The target is an Arm DNA-binding domain-containing protein from Steroidobacter sp., possibly just one domain of it.

Target sequence: MPLTNIQVEKAKPRDKHWKLFDEKGLYLLVSKDGHKWWRLKYRFGGRSDGKPGKAEKVLALGVFPEVSLKRAREKRDEARRLLADHIDPST

Starting nanobody, numbered sequentially along the chain: QVQLVETGGGLVQPGGSLRLSCTASGFTISEHAMTWYRQAPGKQRELVAVIAGKDGKKNYTDSVRGRFTISRDNTKNMVYLQMNSLKPEDTAVYYCNVFLSDSWGQGTQVTVSS

Predicted starting complex, target first:
């Protein structure tokens, strides 16, 4: 299910870092200290362990509340557009 | 203090060309993906072109592919957008930025009209 602004605002720290998932690889990482980081999980390039397939990568999209849920989704969509064209958004 | 200043906009007839320039100061563009966006009246700002920082790969939105070329000059710390075969639908304020940055300059107006 996609996130709501209320879920993002009310997310509270836990004993460990935890993730609150939106869609298409976007999630909010809630730190033990209460920081809320927007991140995008995606796949690109070769694996460092030599196995076949693409590496899993994470792109930082900013910090809530400076970056809103709406803006984080816009950044995700911009990054996914690059991925569709085989450009690593992390570079 | 990081600044991006867009220049080179103007009024041209359909089929004409313009070259936009973006002067960056306060940081080195070679380490970042650089972008051009545009915003037409009443529309959302849209990505037009991107050039990757490391390998220099370029990408374009479909409506400008084949007509627009993004480039950079790392020695002058500048980014360019060469716009050929301009159409009235290309009319917009054009902005240069670092990819995913929310800090926007004033942009440069491009108007394509007969």
């Amino acid at each position: 299910m996609p996130l709501t602004n209320i879920q993002v605002e009310k997310a509270k720290p836990r004993d460990k870092h935890w993730k609150l998932f939106d869609e298409k690889g976007l999630y909010l990482l809630v730190s033990k200290d209460g920081h809320k980081w927007w991140r995008l999980k995606y796949r690109f390039g070769g694996r460092s362990d030599g196995k076949p397939g693409k590496a899993e990568k994470v792109l930082a999209l900013g910090v809530f509340p400076e970056v809103s849920l709406k803006r984080a989704r816009e950044k995700r969509d911009e990054a996914r557009r690059l991925l569709a064209d085989h450009i690593d958004p992390s570079t | 203090q990081v600044q991006l200043v867009e220049t080179g906009g103007g009024l041209v007839q359909p089929g004409g060309s313009l070259r936009l320039s973006c002067t960056a100061s306060g940081f080195t563009i070679s380490e970042h993906a650089m972008t051009w966006y545009r915003q037409a009246p009443g529309k959302q700002r849209e990505l037009v072109a991107v050039i990757a920082g490391k390998d220099g790969k370029k990408n374009y939105t479909d409506s400008v592919r084949g007509r627009f070329t993004i480039s950079r000059d790392n020695t002058k710390n500048m980014v360019y957008l060469q716009m050929n075969s301009l159409k009235p639908e290309d009319t917009a304020v054009y902005y240069c930025n670092v990819f995913l940055s929310d800090s926007w300059g004033q942009g440069t107006q491009v108007t394509v009209s007969s």

Every structure, gain, loss and tie described here is a computational estimate, not a measurement.

Round 1. What does A33S+K57N+D102W do to the starting nanobody?

Prediction: A loss, with no reliable placement on the target. In the starting design, binder Ala33 grazes target Thr91, while binder Lys57 hydrogen-bonds to the backbone of target His86 and rests against Ile87. Asp102 in CDR3 forms salt bridges with the target's helical Arg71 and Lys75. Tryptophan cannot supply that negative charge, a plausible cost, though the three changes cannot be judged separately.

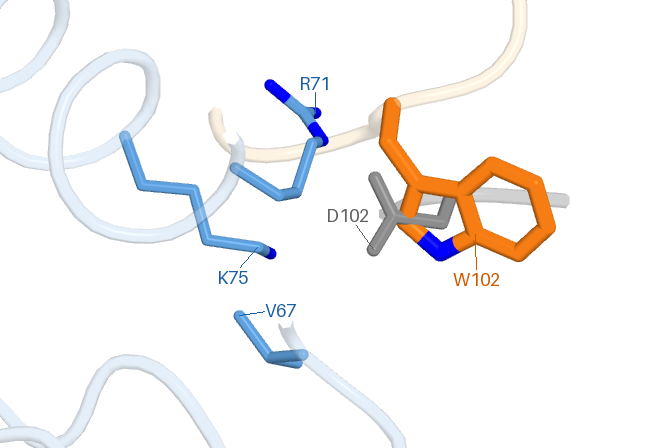
D102W near target Val67, Arg71 and Lys75, with the old side chain gray, the new one orange and target residues blue. Dashes in these pictures mark polar contacts in a single prediction; the discussion ignores those that don't recur across predictions.

Round 2. How does V50Y+F99Y+L100I compare with the current lead, still the starting design?

Prediction: It is inferior by the score, and its position is uncertain. In the lead, Val50 in CDR2 touches target Leu82, and Phe99 in CDR3 lies against target Glu78, Ala79, Leu82 and Pro89. Binder Leu100 contacts target Lys75 and Glu78, and its backbone hydrogen-bonds to Lys75. Added bulk, hydroxyl groups or altered branching could each disturb this fit.

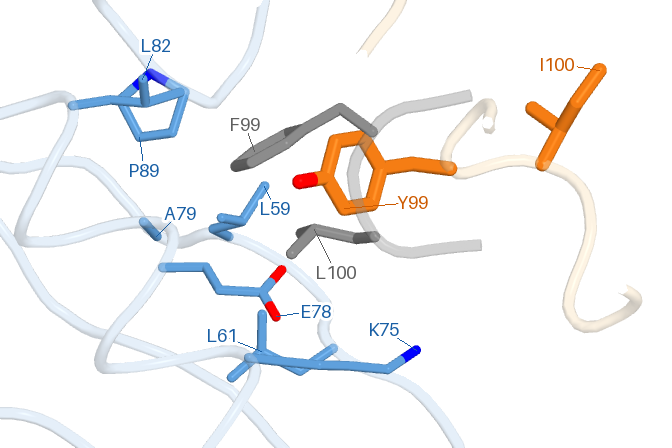
F99Y and L100I, overlaid on the earlier pose, near target Lys75, Glu78, Leu82 and Pro89.

Round 3. What is the effect of V50I+N59D+D102S?

Prediction: The effect is negative, and no dependable complex emerges. Binder Asn59 in CDR2 touches and hydrogen-bonds to target Asp85, so an aspartate there would probably face a like charge. Serine at 102 gives up the charge that pairs with target Arg71 and Lys75, and isoleucine adds bulk beside target Leu82. Any of these may contribute.

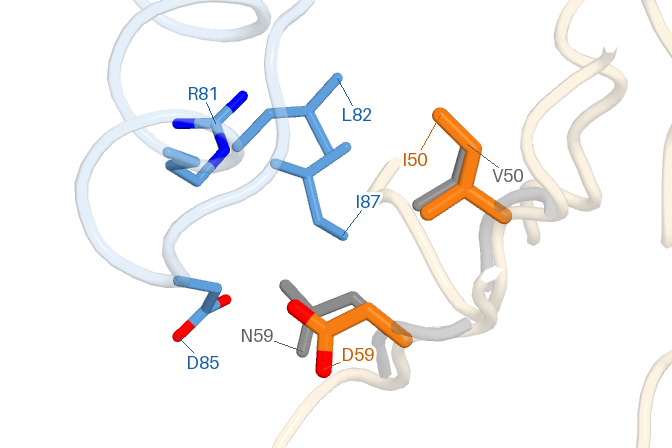
N59D and V50I beside target Arg81, Leu82, Asp85 and Ile87.

Round 4. How does K54G fare?

Prediction: About level, so the lead stays. Lys54 in CDR2 only brushes target Thr91, and glycine makes no lasting contact. This lysine seems to add little to the interface.

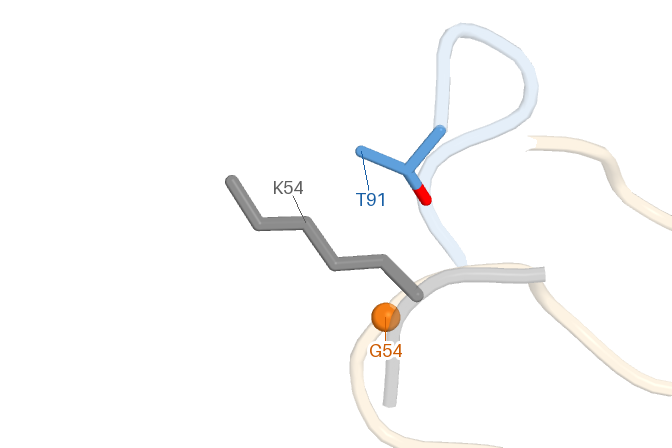
K54G near target Thr91.

Round 5. What follows from K57Y+L100W+S101R?

Prediction: A loss, with the binding mode unresolved. The changes replace binder Lys57, which meets the target's His86 and Ile87 loop, and put a large ring system where Leu100 meets target Lys75. Binder Ser101 lies at the edge of contact with target Arg71, so arginine there might be repelled. The individual effects are unknown.

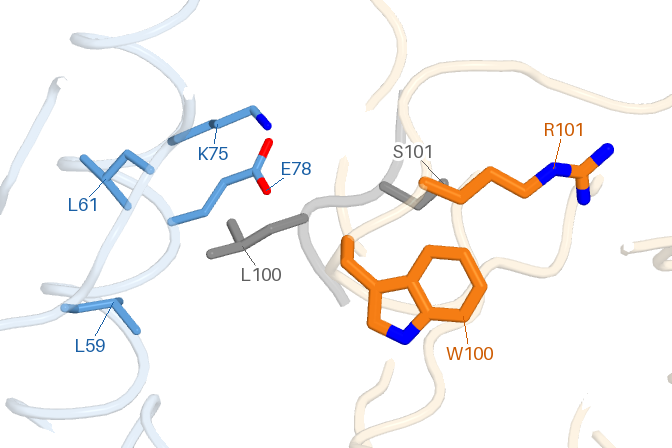
L100W and S101R, overlaid on the earlier pose, near target Leu59, Leu61, Lys75 and Glu78.

Round 6. Where does V50W+N59I+L100G stand?

Prediction: Below the lead by the score, without a trustworthy pose. Tryptophan is far larger than the valine touching target Leu82, isoleucine cannot reproduce Asn59's side-chain hydrogen bond to target Asp85, and glycine removes the side chain lying along target Lys75 and Glu78. Crowding and lost contact are both possible.

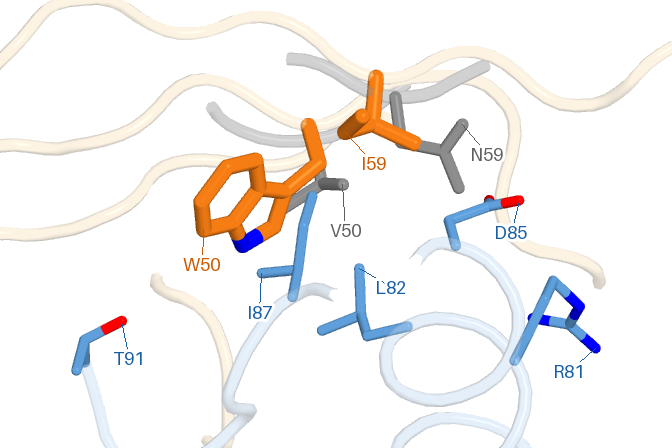
N59I and V50W near target Arg81, Leu82, Asp85, Ile87 and Thr91.

Round 7. What about K57N+K58E+L100F?

Prediction: The effect is negative, and the nanobody cannot be placed with confidence. Binder Lys57 contacts target His86 and Ile87, while Lys58 only skims Ile87. Replacing both shifts CDR2 toward negative charge near an acidic stretch of the target. Leu100 also becomes aromatic, so this round cannot single out either binder loop.

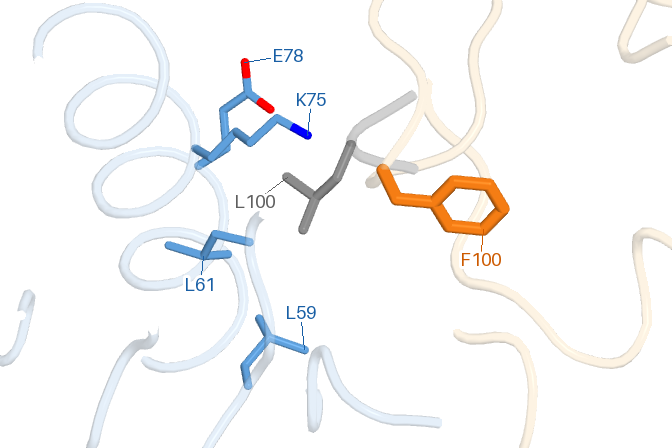
L100F beside target Leu59, Leu61, Lys75 and Glu78.

Round 8. What does L100F do alone?

Prediction: It gives a loss and an uncertain pose, so this change is enough to do harm. Phenylalanine is hydrophobic like leucine, which suggests a problem of shape. A rigid ring may fit poorly against target Lys75 and Glu78, or displace the backbone that hydrogen-bonds to Lys75.

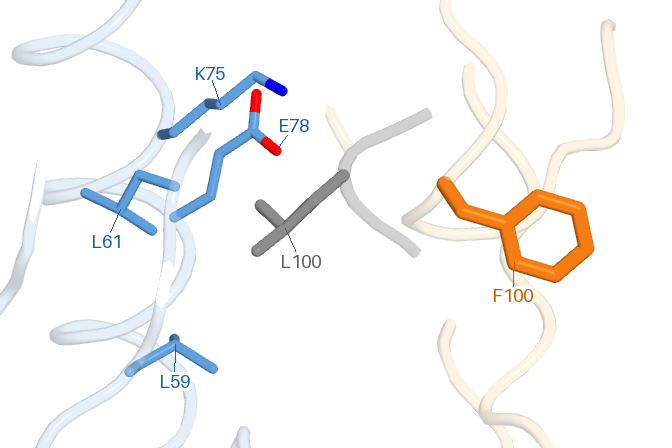
L100F, overlaid on the earlier pose, with target Leu59, Leu61, Lys75 and Glu78.

Round 9. How does D102E compare?

Prediction: Essentially no change, and the lead is kept. Glutamate preserves the salt bridges to target Arg71 and Lys75, and its longer side chain also nestles against them. Meanwhile, binder Leu100 loses contact with target Glu78. Either acid appears to suit this basic patch.

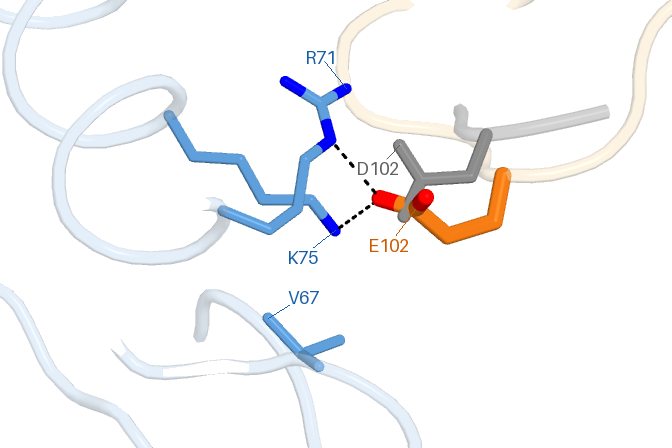
D102E with target Val67, Arg71 and Lys75.

Round 10. What happens with F99L?

Prediction: The variant is inferior by the score and lacks a well-defined pose. Binder Phe99 spans target Glu78, Ala79 and Leu82 in a helix and Pro89 in the following loop. Leucine keeps the hydrophobic character but probably cannot cover that surface as a broad, flat ring does.

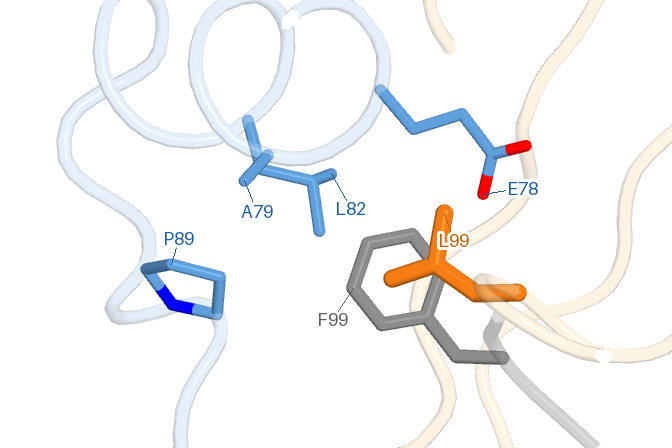
F99L among target Glu78, Ala79, Leu82 and Pro89.

Round 11. What is the result of L100Y?

Prediction: A loss, with no convincing placement. Tyrosine, like phenylalanine, sets a ring where binder Leu100 meets target Lys75 and Glu78, and its hydroxyl brings no rescue. The two single changes suggest that this spot prefers leucine's smaller, more flexible shape.

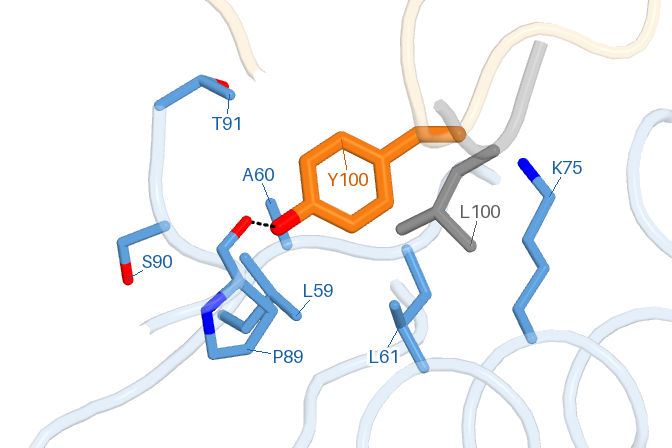
L100Y near target Leu59, Leu61, Lys75 and Pro89.

Round 12. How does V50T+N59T+L100D turn out?

Prediction: The effect is negative, and the docking is unreliable. Threonine brings polarity to the binder's contact with target Leu82 and shortens the side chain reaching target Asp85. Aspartate at 100 could attract target Lys75, but it would also sit near Glu78 and offer less nonpolar surface. Which change matters most is unresolved.

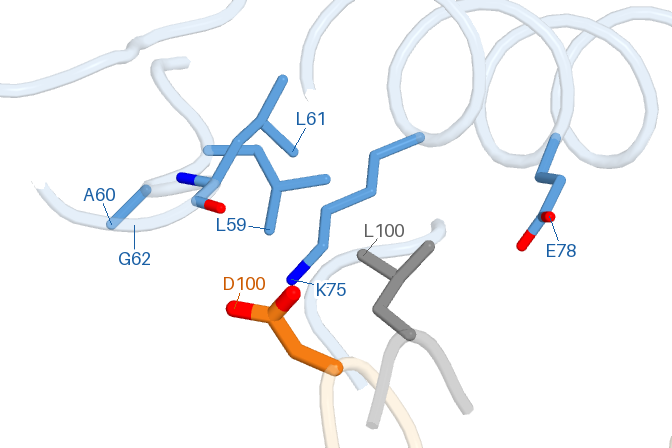
L100D, overlaid on the earlier pose, near target Leu59, Leu61, Lys75 and Glu78.

Round 13. What does G53D+N59Y+D102E bring?

Prediction: A large gain, and all three changes are carried into a new lead. Binder Gly53 had no stable contact, whereas Asp53 touches target Thr91. Binder Tyr59 trades asparagine's hydrogen bond to target Asp85 for broader contact with Arg81, Leu82 and Asp85. Binder Glu102 keeps the salt bridges and lies against target Val67, Arg71 and Lys75.

Elsewhere, binder Leu47 now meets target Glu78, binder Arg65 forms a salt bridge with target Asp85, and binder Leu100 loses Glu78. Since D102E alone was neutral, the CDR2 changes probably matter, though this round does not separate them.

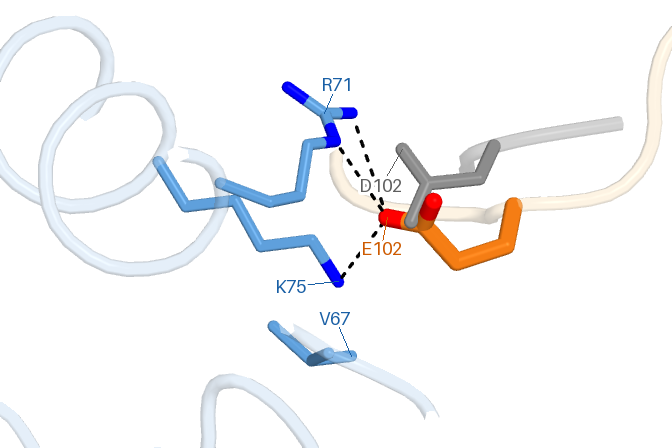
D102E beside target Val67, Arg71 and Lys75.

Round 14. How does D53N+Y59K+L100T compare with the current lead?

Prediction: It is far inferior by the score, with no secure pose. Binder Asp53, beside target Thr91, loses its charge, and lysine replaces the ring covering target Arg81, Leu82 and Asp85. Threonine shortens binder Leu100, which in this lead touches target Lys75 and the strand residue Leu59. Reduced nonpolar contact is a reasonable but unproven explanation.

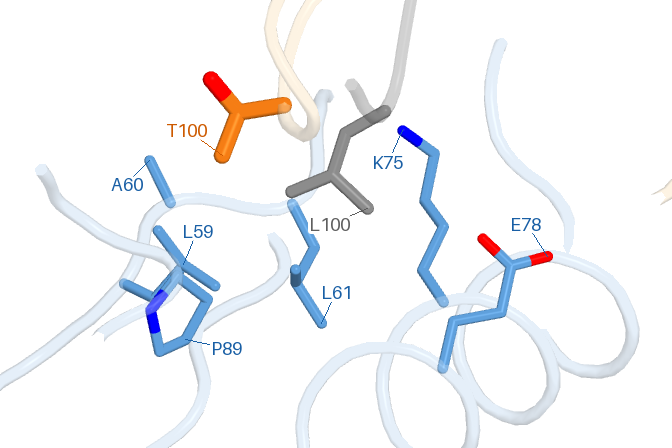
L100T near target Leu59, Leu61, Lys75 and Glu78.

Round 15. What is the effect of V50E+F99Y+E102W?

Prediction: Strongly negative, leaving the complex poorly defined. The changes put a charge against hydrophobic target Leu82, add a hydroxyl to the ring by target Ala79 and Pro89, and remove the acid paired with target Arg71 and Lys75. Each is a possible liability, and none is isolated.

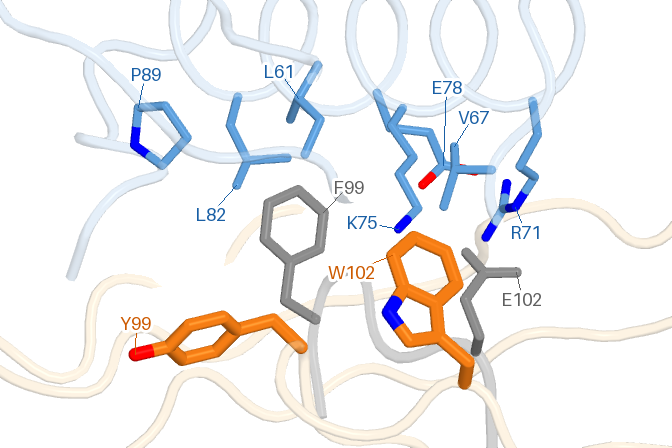
E102W and F99Y, overlaid on the earlier pose, near target Arg71, Lys75, Leu82 and Pro89.

Round 16. What does Y59N do to the current lead?

Prediction: A large loss, and the pose becomes uncertain. This restores the starting residue while keeping binder Asp53 and Glu102, showing that the lead depends on Tyr59. The ring probably covers target Leu82 and the nonpolar parts of Arg81 and Asp85 in a way that the small, polar asparagine cannot.

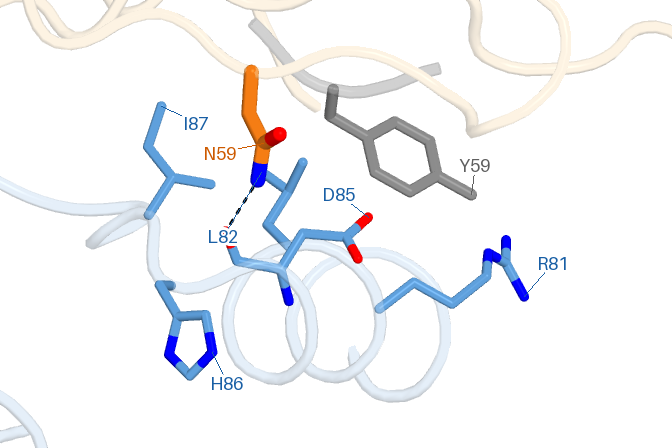
Y59N with target Arg81, Leu82, Asp85, His86 and Ile87.

Round 17. How does A33H fare?

Prediction: A gain, and the change is kept in a new lead. Ala33 in CDR1 hardly reached target Thr91. Histidine rests against target Pro89 and Thr91 and hydrogen-bonds to the backbone of Asp88. A ring with polar nitrogens seems well suited to a loop offering both a proline surface and exposed backbone.

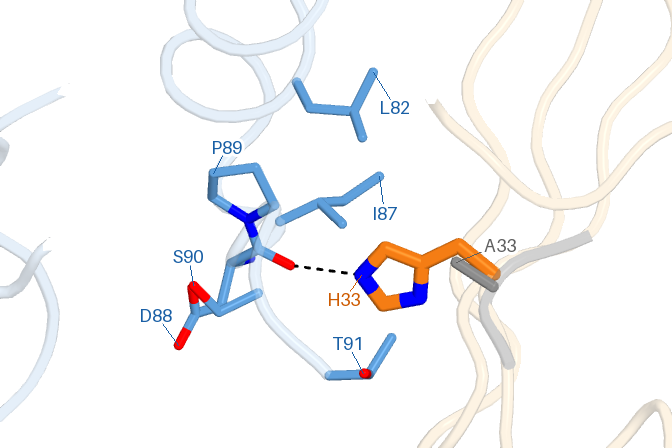
A33H near target Ile87, Asp88, Pro89, Ser90 and Thr91.

Round 18. Where does H32K+D53S+K54G stand?

Prediction: Roughly tied by the score, so the lead stays. Binder position 32 only grazes target Thr91, whether histidine or lysine. Ser53 has a fainter contact with Thr91 than Asp53 did, and Gly54 has no persistent one. These positions appear peripheral, although opposing effects could cancel.

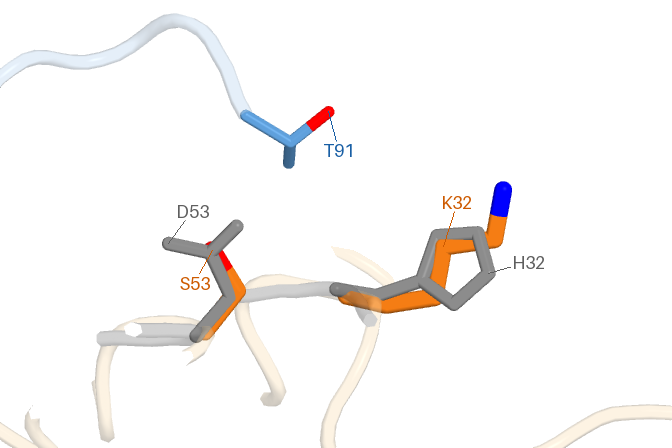
D53S and H32K near target Thr91.

The best design overall comes from round 17 and carries A33H+G53D+N59Y+D102E. It is far superior to the start by the score, and its interface is predicted with confidence.

Final sequence: QVQLVETGGGLVQPGGSLRLSCTASGFTISEHHMTWYRQAPGKQRELVAVIADKDGKKYYTDSVRGRFTISRDNTKNMVYLQMNSLKPEDTAVYYCNVFLSESWGQGTQVTVSS

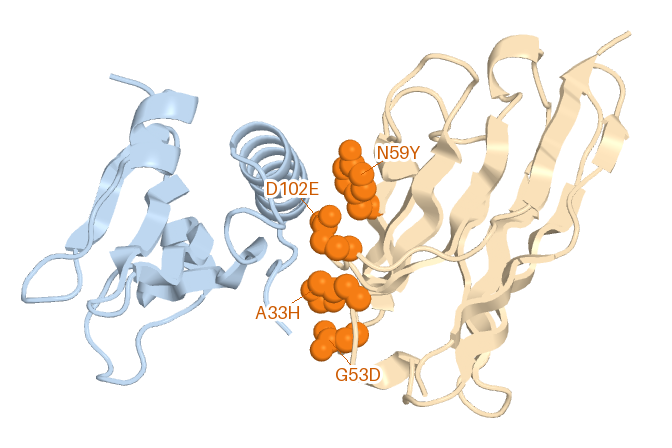
The whole final complex, with the target pale blue, the binder pale orange and side chains that differ from the start as orange spheres.

For this target, the predictions favor aromatic rings on both sides of its Leu82. Binder Phe99 covers target Glu78, Ala79, Leu82 and Pro89. Binder Tyr59 covers target Arg81, Leu82 and Asp85, and in the final model also hydrogen-bonds to Arg81. They also favor leucine at binder position 100, against target Leu59 and Lys75, and histidine at 33, against the target loop from Asp88 to Thr91. Either acid serves at binder position 102, facing target Arg71 and Lys75.

Binder Val50 on target Leu82 and binder Lys57 at target His86 and Ile87 are sensible to keep, though they, like the charge at 102, were only replaced in combinations. The framework adds modelled support, with binder Tyr37 and Leu47 at target Glu78 and binder Gln44 at target Glu74. Binder positions 32, 53 and 54 look more forgiving. The clearest things to avoid, by these predictions, are phenylalanine or tyrosine at 100, leucine at 99 and a return to asparagine at 59.